Designing a minibinder for a Saccharopolyspora DUF3558 protein

The surface this binder covers is a patch of beta strands, bordered by loops and a short stretch of helix, on a DUF3558 domain-containing protein from Saccharopolyspora. The strands offer a mix of nonpolar and polar side chains, and the rim carries both positive and negative charges.

The target sequence is: MLKRGAILGASLAMTALLAACGSQTPDTGGEQSPETAQTESGSQISNPKDAAAVPPCDFLSAESASKLGLNPQGTDSSDSISRSCGWYTPDERDRLALGEIANRPLSSYLDNRSQFADFEELTIAGHPAVRANRNDPKELGTCSIFLATKDDQILSSMASRFDKTNDPCGLAQQALEAAVPSLPAAK

The starting minibinder, 65 residues long, is: MFFMRKTKKDLIKYLKKEGGLSDEEIEEILSEEPGVEEEEEVELIIQFTTPPKPNKYEVFKIPLP

Here is the predicted structure of the unmutated complex.
């Protein structure tokens, strides 16, 4: 009965912070928790990568795809939203897709967390990421994880398992752990 | 795009809950004139447009040979 299309969200909060921050100066020198300090850590990327420099079906090597139980060759599935490739299992019932989305910051997901019934902030291969699904991954056997390779670039990992007892989120995360270290450094 | 293989029943749930589609939109995509039972396997291509807005996926049905 409930619609997704989560209507509200914390979206409102974001704007207010900026306008009134006349006092944000807490100079770092003086410390201040104002952080600004964000910790960024979660949002800072110490070793940025550029997924746009890689053809999508090279995001996983044939060896990595095989180690994940996938056919070694993927099929390009790019569209107007992302440059992507999909790998099926040999029985063709399960699929893993990796896609690069340009011009998308991780904050797009963080600022819209209320849309997702399943949401968790993660660190994968040293990069900030979120698992973000509007349904329970165990109920439908699907899981999407979105990782920031650098500012304004997402590498998405999306798994679909036909047998719902097989963990789709584990597959999605393992694919990112295999793919991200091989990406070229961002300039 | 993301291809997935599901039973028709599970795909309907996915399109509603994850994709944000209405019953009418789903029926149009799955072609209702169904010789397709709820337990039959269906493969679809899903193009993600979310987040942030709109809160809907775009979906294309693969023509089966």
């Amino acid at each position: 009965m409930l619609k997704r299309g989560a209507i509200l969200g914390a979206s409102l909060a974001m704007t207010a912070l900026l306008a009134a921050c006349g006092s944000q100066t807490p100079d770092t020198g003086g410390e201040q928790s104002p952080e600004t300090a964000q910790t960024e850590s979660g949002s800072q990327i110490s070793n940025p990568k550029d997924a746009a420099a890689v053809p999508p079906c090279d995001f996983l090597s044939a060896e990595s795809a095989s180690k994940l139980g996938l056919n070694p060759q993927g099929t390009d599935s790019s569209d107007s939203i992302s440059r992507s490739c999909g790998w099926y299992t040999p029985d063709e019932r399960d699929r893993l897709a990796l896609g690069e989305i340009a011009n998308r910051p991780l904050s797009s997901y963080l600022d819209n967390r209320s849309q997702f019934a399943d949401f968790e902030e993660l660190t994968i291969a040293g990069h900030p990421a979120v698992r973000a699904n509007r349904n329970d991954p165990k109920e439908l056997g699907t899981c999407s994880i979105f990782l920031a390779t650098k500012d304004d670039q997402i590498l998405s990992s999306m798994a679909s398992r036909f047998d719902k007892t097989n963990d789709p989120c584990g597959l999605a995360q393992q694919a990112l752990e295999a793919a991200v270290p091989s990406l070229p450094a961002a300039k | 795009m993301f291809f997935m293989r599901k039973t028709k029943k599970d795909l309907i749930k996915y399109l509603k809950k994850e994709g944000g589609l209405s019953d009418e939109e789903i029926e149009e995509i799955l072609s209702e004139e169904p010789g397709v039972e709820e337990e039959e396997e269906v493969e679809l291509i899903i193009q993600f447009t979310t987040p942030p807005k709109p809160n809907k996926y775009e979906v294309f049905k693969i023509p089966l040979p």

The binder's first strand lies against target residues R95, A97 and M158, its first helix meets the target's E139, L140 and T142, and its second strand and the following loop reach Y88, R93 and I81. Throughout, residues numbered up to 65 are the binder's, and all higher numbers are the target's. Every structure and effect described here comes from computational prediction, and none has been confirmed by experiment.

1. What does Y14N do to the first helix, where the tyrosine rests against the target's L140 and T142? It is predicted to impair binding severely. The variant has no reliable placement on the target, so its contacts cannot be read. Asparagine is probably too short and polar to cover the surface that the aromatic ring does.

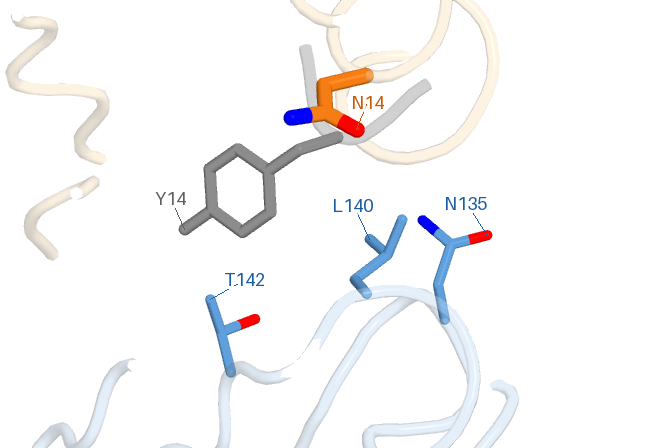
Y14N is shown with the old side chain in gray, the new one in orange and target residues N135, L140 and T142 in blue. The close-ups each come from a single predicted structure, whose polar contacts are dashed; the text counts only contacts that most of the models share.

2. How does the charge reversal K6E fare, given that this first-strand lysine hydrogen bonds to S160 and to the backbone of L140 and R161? Predicted affinity is far lower than for the starting design, and again no dependable binding mode emerges. Lysine can donate hydrogen bonds to backbone carbonyls and glutamate cannot, which may account for the loss.

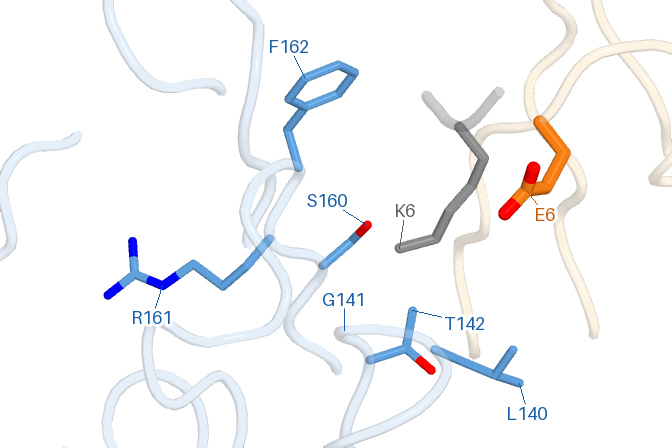
K6E is shown among target residues L140, G141, T142, S160, R161 and F162.

3. What about R5E next door, where the arginine lies against the target's E92? This variant comes out far behind in the prediction, and the starting design stays in place. Its position on the target is uncertain, but a plausible cause is repulsion between the new glutamate and E92.

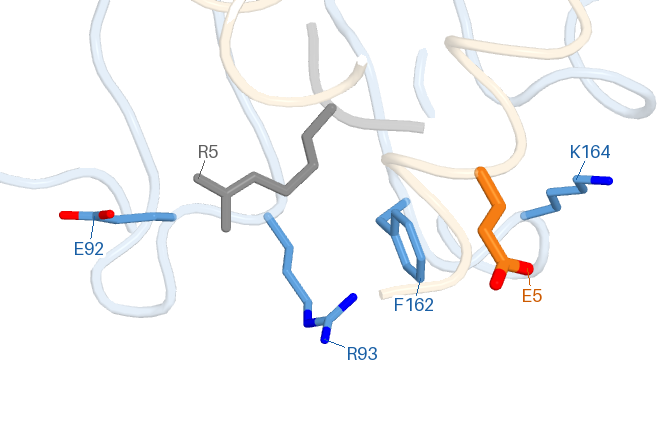
R5E, laid onto the earlier design's pose, appears with target residues E92, R93, F162 and K164.

4. Does T49G matter, at a loop threonine with no consistent target contact? It is predicted to improve binding and becomes the best design so far. The glycine only grazes I81, but the neighboring T50 now settles against that residue, while Q47 gives up its packing with D79 and I81. Glycine's flexibility may let the loop take a more suitable path.

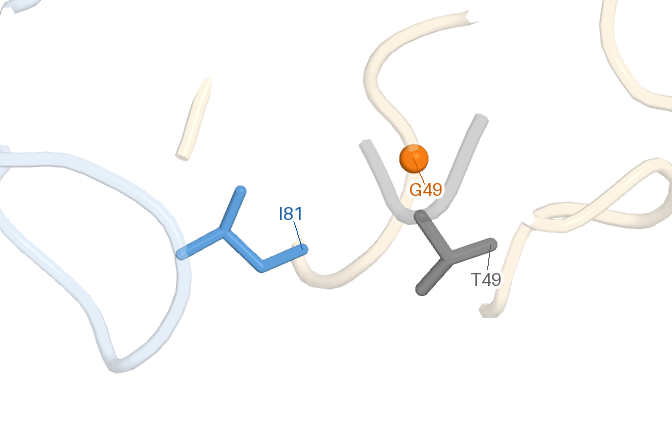
T49G is shown beside target residue I81.

5. What happens with F3M, which replaces a first-strand ring that leans on the target's R95? The replacement is computed to be unfavorable and is dropped. Methionine makes only glancing contact with Y88 and R95, and the binder shifts, losing the hydrogen bonds from K6 to S160 and R161. A flat ring probably seats this strand against arginine better than a flexible chain does.

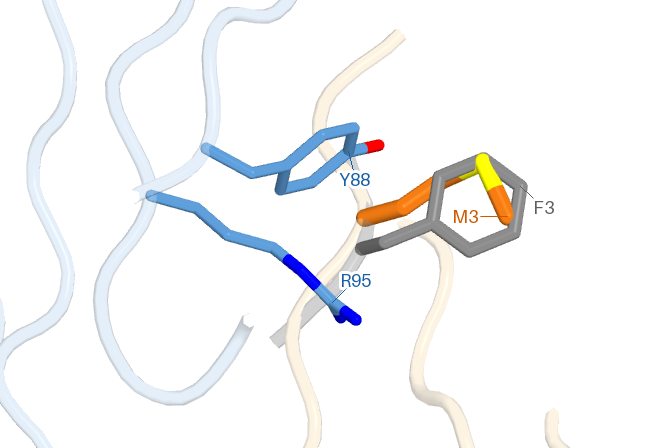
F3M is shown with target residues Y88 and R95.

6. Can F60K make a difference from the third strand, where the phenylalanine has no lasting contact with the target? It comes out ahead in the prediction and is carried forward with T49G. The lysine makes no lasting contact either. The binder shifts, bringing M4 against T142 and taking Y14 off L140, but these mixed changes do not explain the gain.

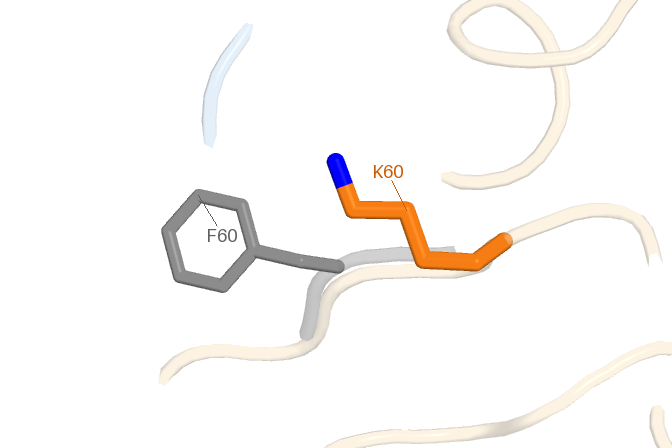
F60K is shown with the old binder laid onto the new pose and no target residue near enough to draw.

7. What is the effect of F48P, at a loop residue that nestles against I81 and M158 and hydrogen bonds through its backbone to D79? Predicted affinity is lower than for the best design so far. The proline's backbone bonds to R104 instead, and as the binder moves, F3 leaves R95. The likely cost is the lost nonpolar packing, perhaps compounded by proline's constraint on the backbone.

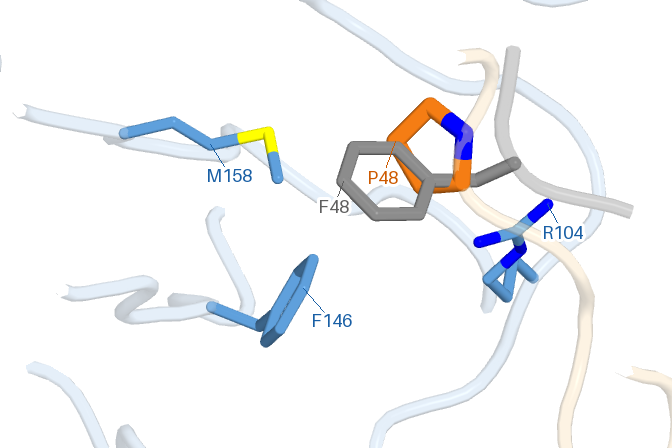
F48P, with the old binder laid onto the new pose, appears with target residues R104, F146 and M158.

8. How does R5K+K6V+P63K compare? Beforehand, R5 forms a salt bridge and a hydrogen bond with E92 and touches R93 and F162, K6 bonds to the L140 backbone, and P63, near the chain's end, has no stable contact. The combination is predicted to impair binding and is set aside. K5 keeps only the salt bridge, while V6 and K63 make no stable contact. The missing hydrogen bonds are reasonable suspects, though this variant cannot separate the three replacements.

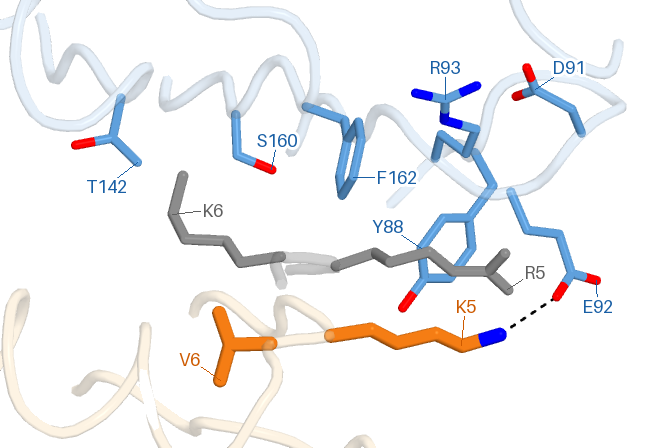
R5K and K6V are shown with target residues including Y88, E92, R93, T142 and F162.

9. What follows from E41T+T50P+P63K? On the second strand, E41 pairs with R93 and touches F162, while T50 hydrogen bonds to S80 and P63 has no regular partner. The set is computed to be favorable, and all three replacements join the best design so far. T41 keeps the F162 contact without the salt bridge, P50 rests on I81, and K63 still has no partner. The binder also shifts so that R5 reaches Y88 and L64 meets E92 and R93. That added packing may help, but no single replacement can take the credit.

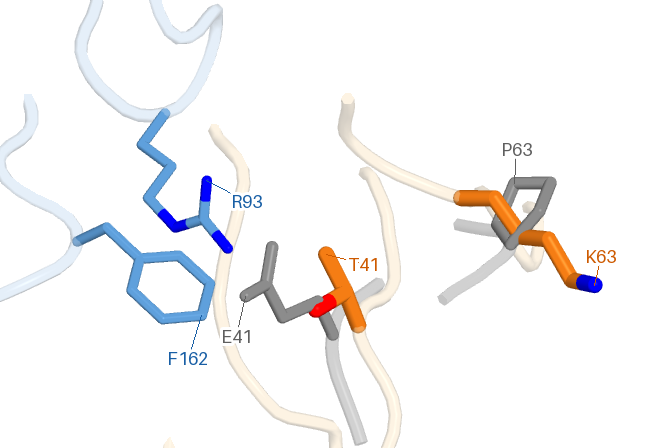
E41T and P63K are shown with target residues R93 and F162.

10. What does R5K do alone, now that the arginine lies against Y88 and holds E92 by both a salt bridge and a hydrogen bond to its backbone? Predicted affinity is much lower, so arginine stays. Lysine preserves the Y88 contact and the salt bridge but loses the hydrogen bond, and the shifted binder loses the contact between T41 and F162. Positive charge alone seems insufficient, and arginine's broad guanidinium group probably supplies a geometry that lysine cannot.

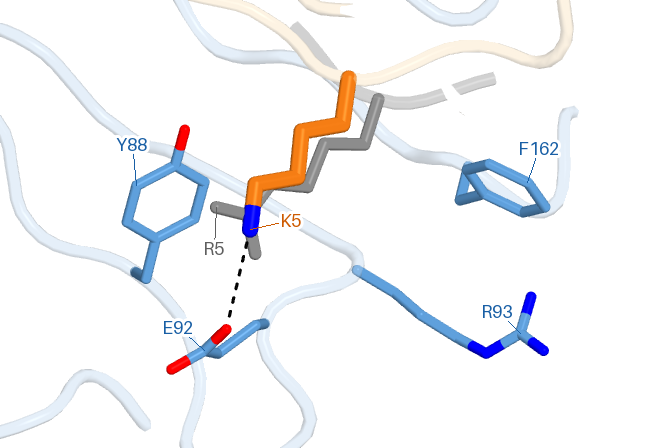
R5K is shown among target residues Y88, E92, R93 and F162.

11. How does F48P behave in the updated design, where the ring touches just M158? It comes out far behind in the prediction. Proline only brushes I81, while P50 loses its own contact there and L64 comes off E92. Both proline variants at this position give up M158, which suggests that the ring helps anchor the loop, although backbone effects remain possible.

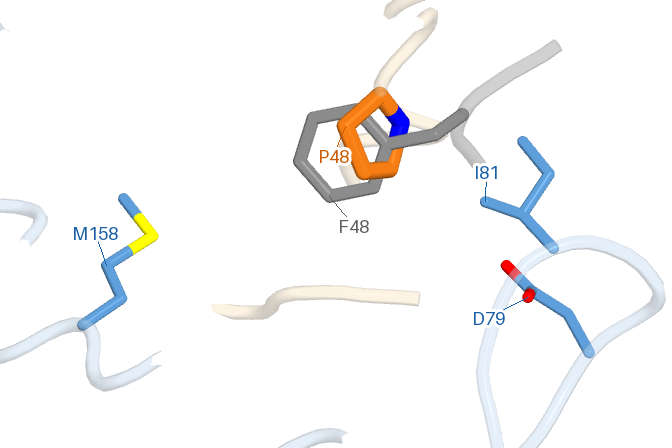
F48P is shown with target residues D79, I81 and M158.

12. What if P50T restores the original threonine in place of the proline that sits on I81? Predicted affinity is essentially unchanged, and the best design so far keeps proline. Threonine makes light contact with S80 and I81. The earlier three-part gain therefore probably owes more to E41T, P63K or both.

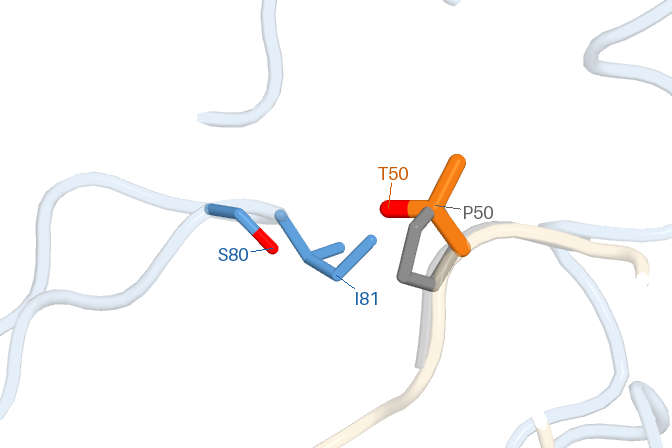
P50T, with the old binder laid onto the new pose, appears beside target residues S80 and I81.

13. Where does F2L+R5K+K17I land? F2 covers A97, M158 and S160, R5 engages Y88 and E92, and the helix residue K17 lies along N135 and L140 while forming a salt bridge with E139. The variant is computed to be strongly unfavorable and is not kept. The binder adopts a different pose, with L2 on R95 and M158, I17 on R134 and N135, and K5 against F162 and the like-charged R93. R5K was costly alone and could explain much of this, leaving the other two effects uncertain.

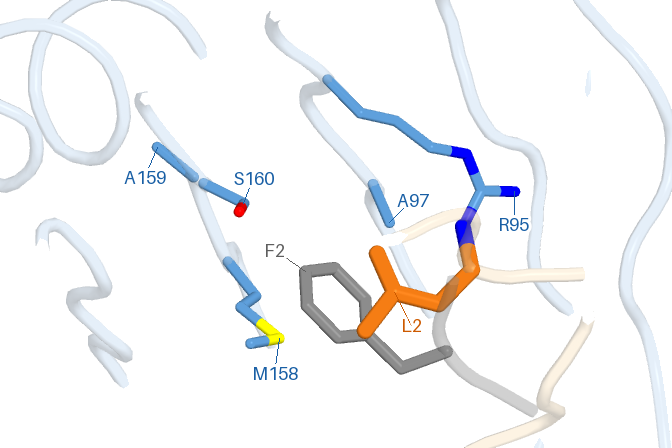
F2L is shown with target residues R95, A97, M158, A159 and S160.

14. What does K17S change by shortening the side chain that pairs with E139 and touches N135 and L140? It comes out about level in the prediction, and lysine is retained. Serine stays against N135 and bonds to it through its own backbone. The E139 salt bridge appears dispensable here, perhaps because the new hydrogen bond compensates.

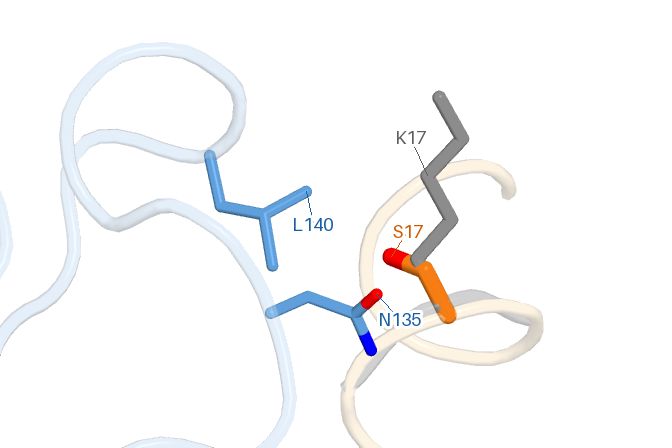
K17S, with the old binder laid onto the new pose, appears with target residues N135 and L140.

15. How does R5F+K17D+T41Y fare, replacing the arginine at Y88 and E92, the lysine at E139 and the threonine at F162? It is predicted to impair binding greatly, and no trustworthy placement is found. Phenylalanine cannot reproduce arginine's polar bonds, aspartate may repel E139, and tyrosine may crowd F162, but their shares of the loss are unknown.

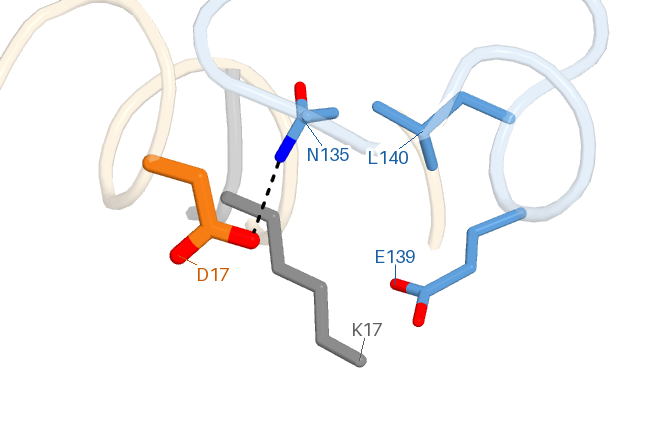
K17D is shown with target residues N135, E139 and L140.

The best design overall is variant 9, which carries E41T+T49G+T50P+F60K+P63K. It comes out far ahead of the starting design in the prediction, with a confidently modelled interface.

Its sequence is: MFFMRKTKKDLIKYLKKEGGLSDEEIEEILSEEPGVEEEETVELIIQFGPPPKPNKYEVKKIKLP

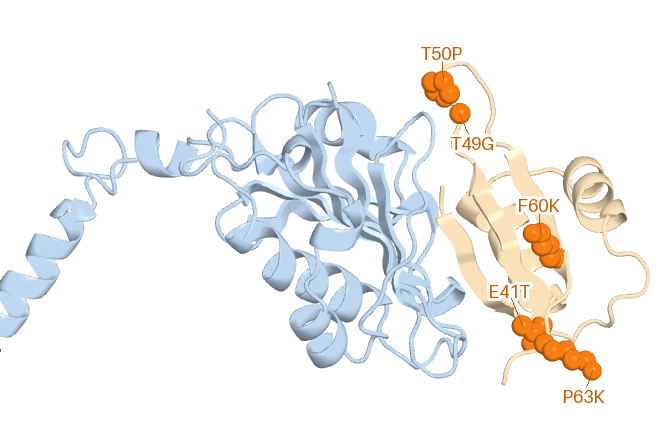
The final complex is shown with the target in pale blue, the binder in pale orange and the side chains that differ from the start as orange spheres.

Against this target, the predictions favor an interface built on the binder's first strand and first helix. They prefer arginine at position 5 to engage the target's E92 and Y88, lysine at 6 to reach the L140 backbone, and aromatic rings at 3 against R95 and at 14 against L140 and T142. In the loop, phenylalanine at 48 against M158 is preferred to proline. F2 and E18 also sit in the modelled interface, though neither is tested alone.

Around that core, the predictions favor glycine at 49, lysine at 60, and threonine at 41 taken together with lysine at 63. They accept proline or threonine at 50, and lysine or serine at 17. They disfavor acidic residues at 5 or 6, lysine as a stand-in for the arginine at 5, and the nonaromatic replacements tried at 3, 14 and 48.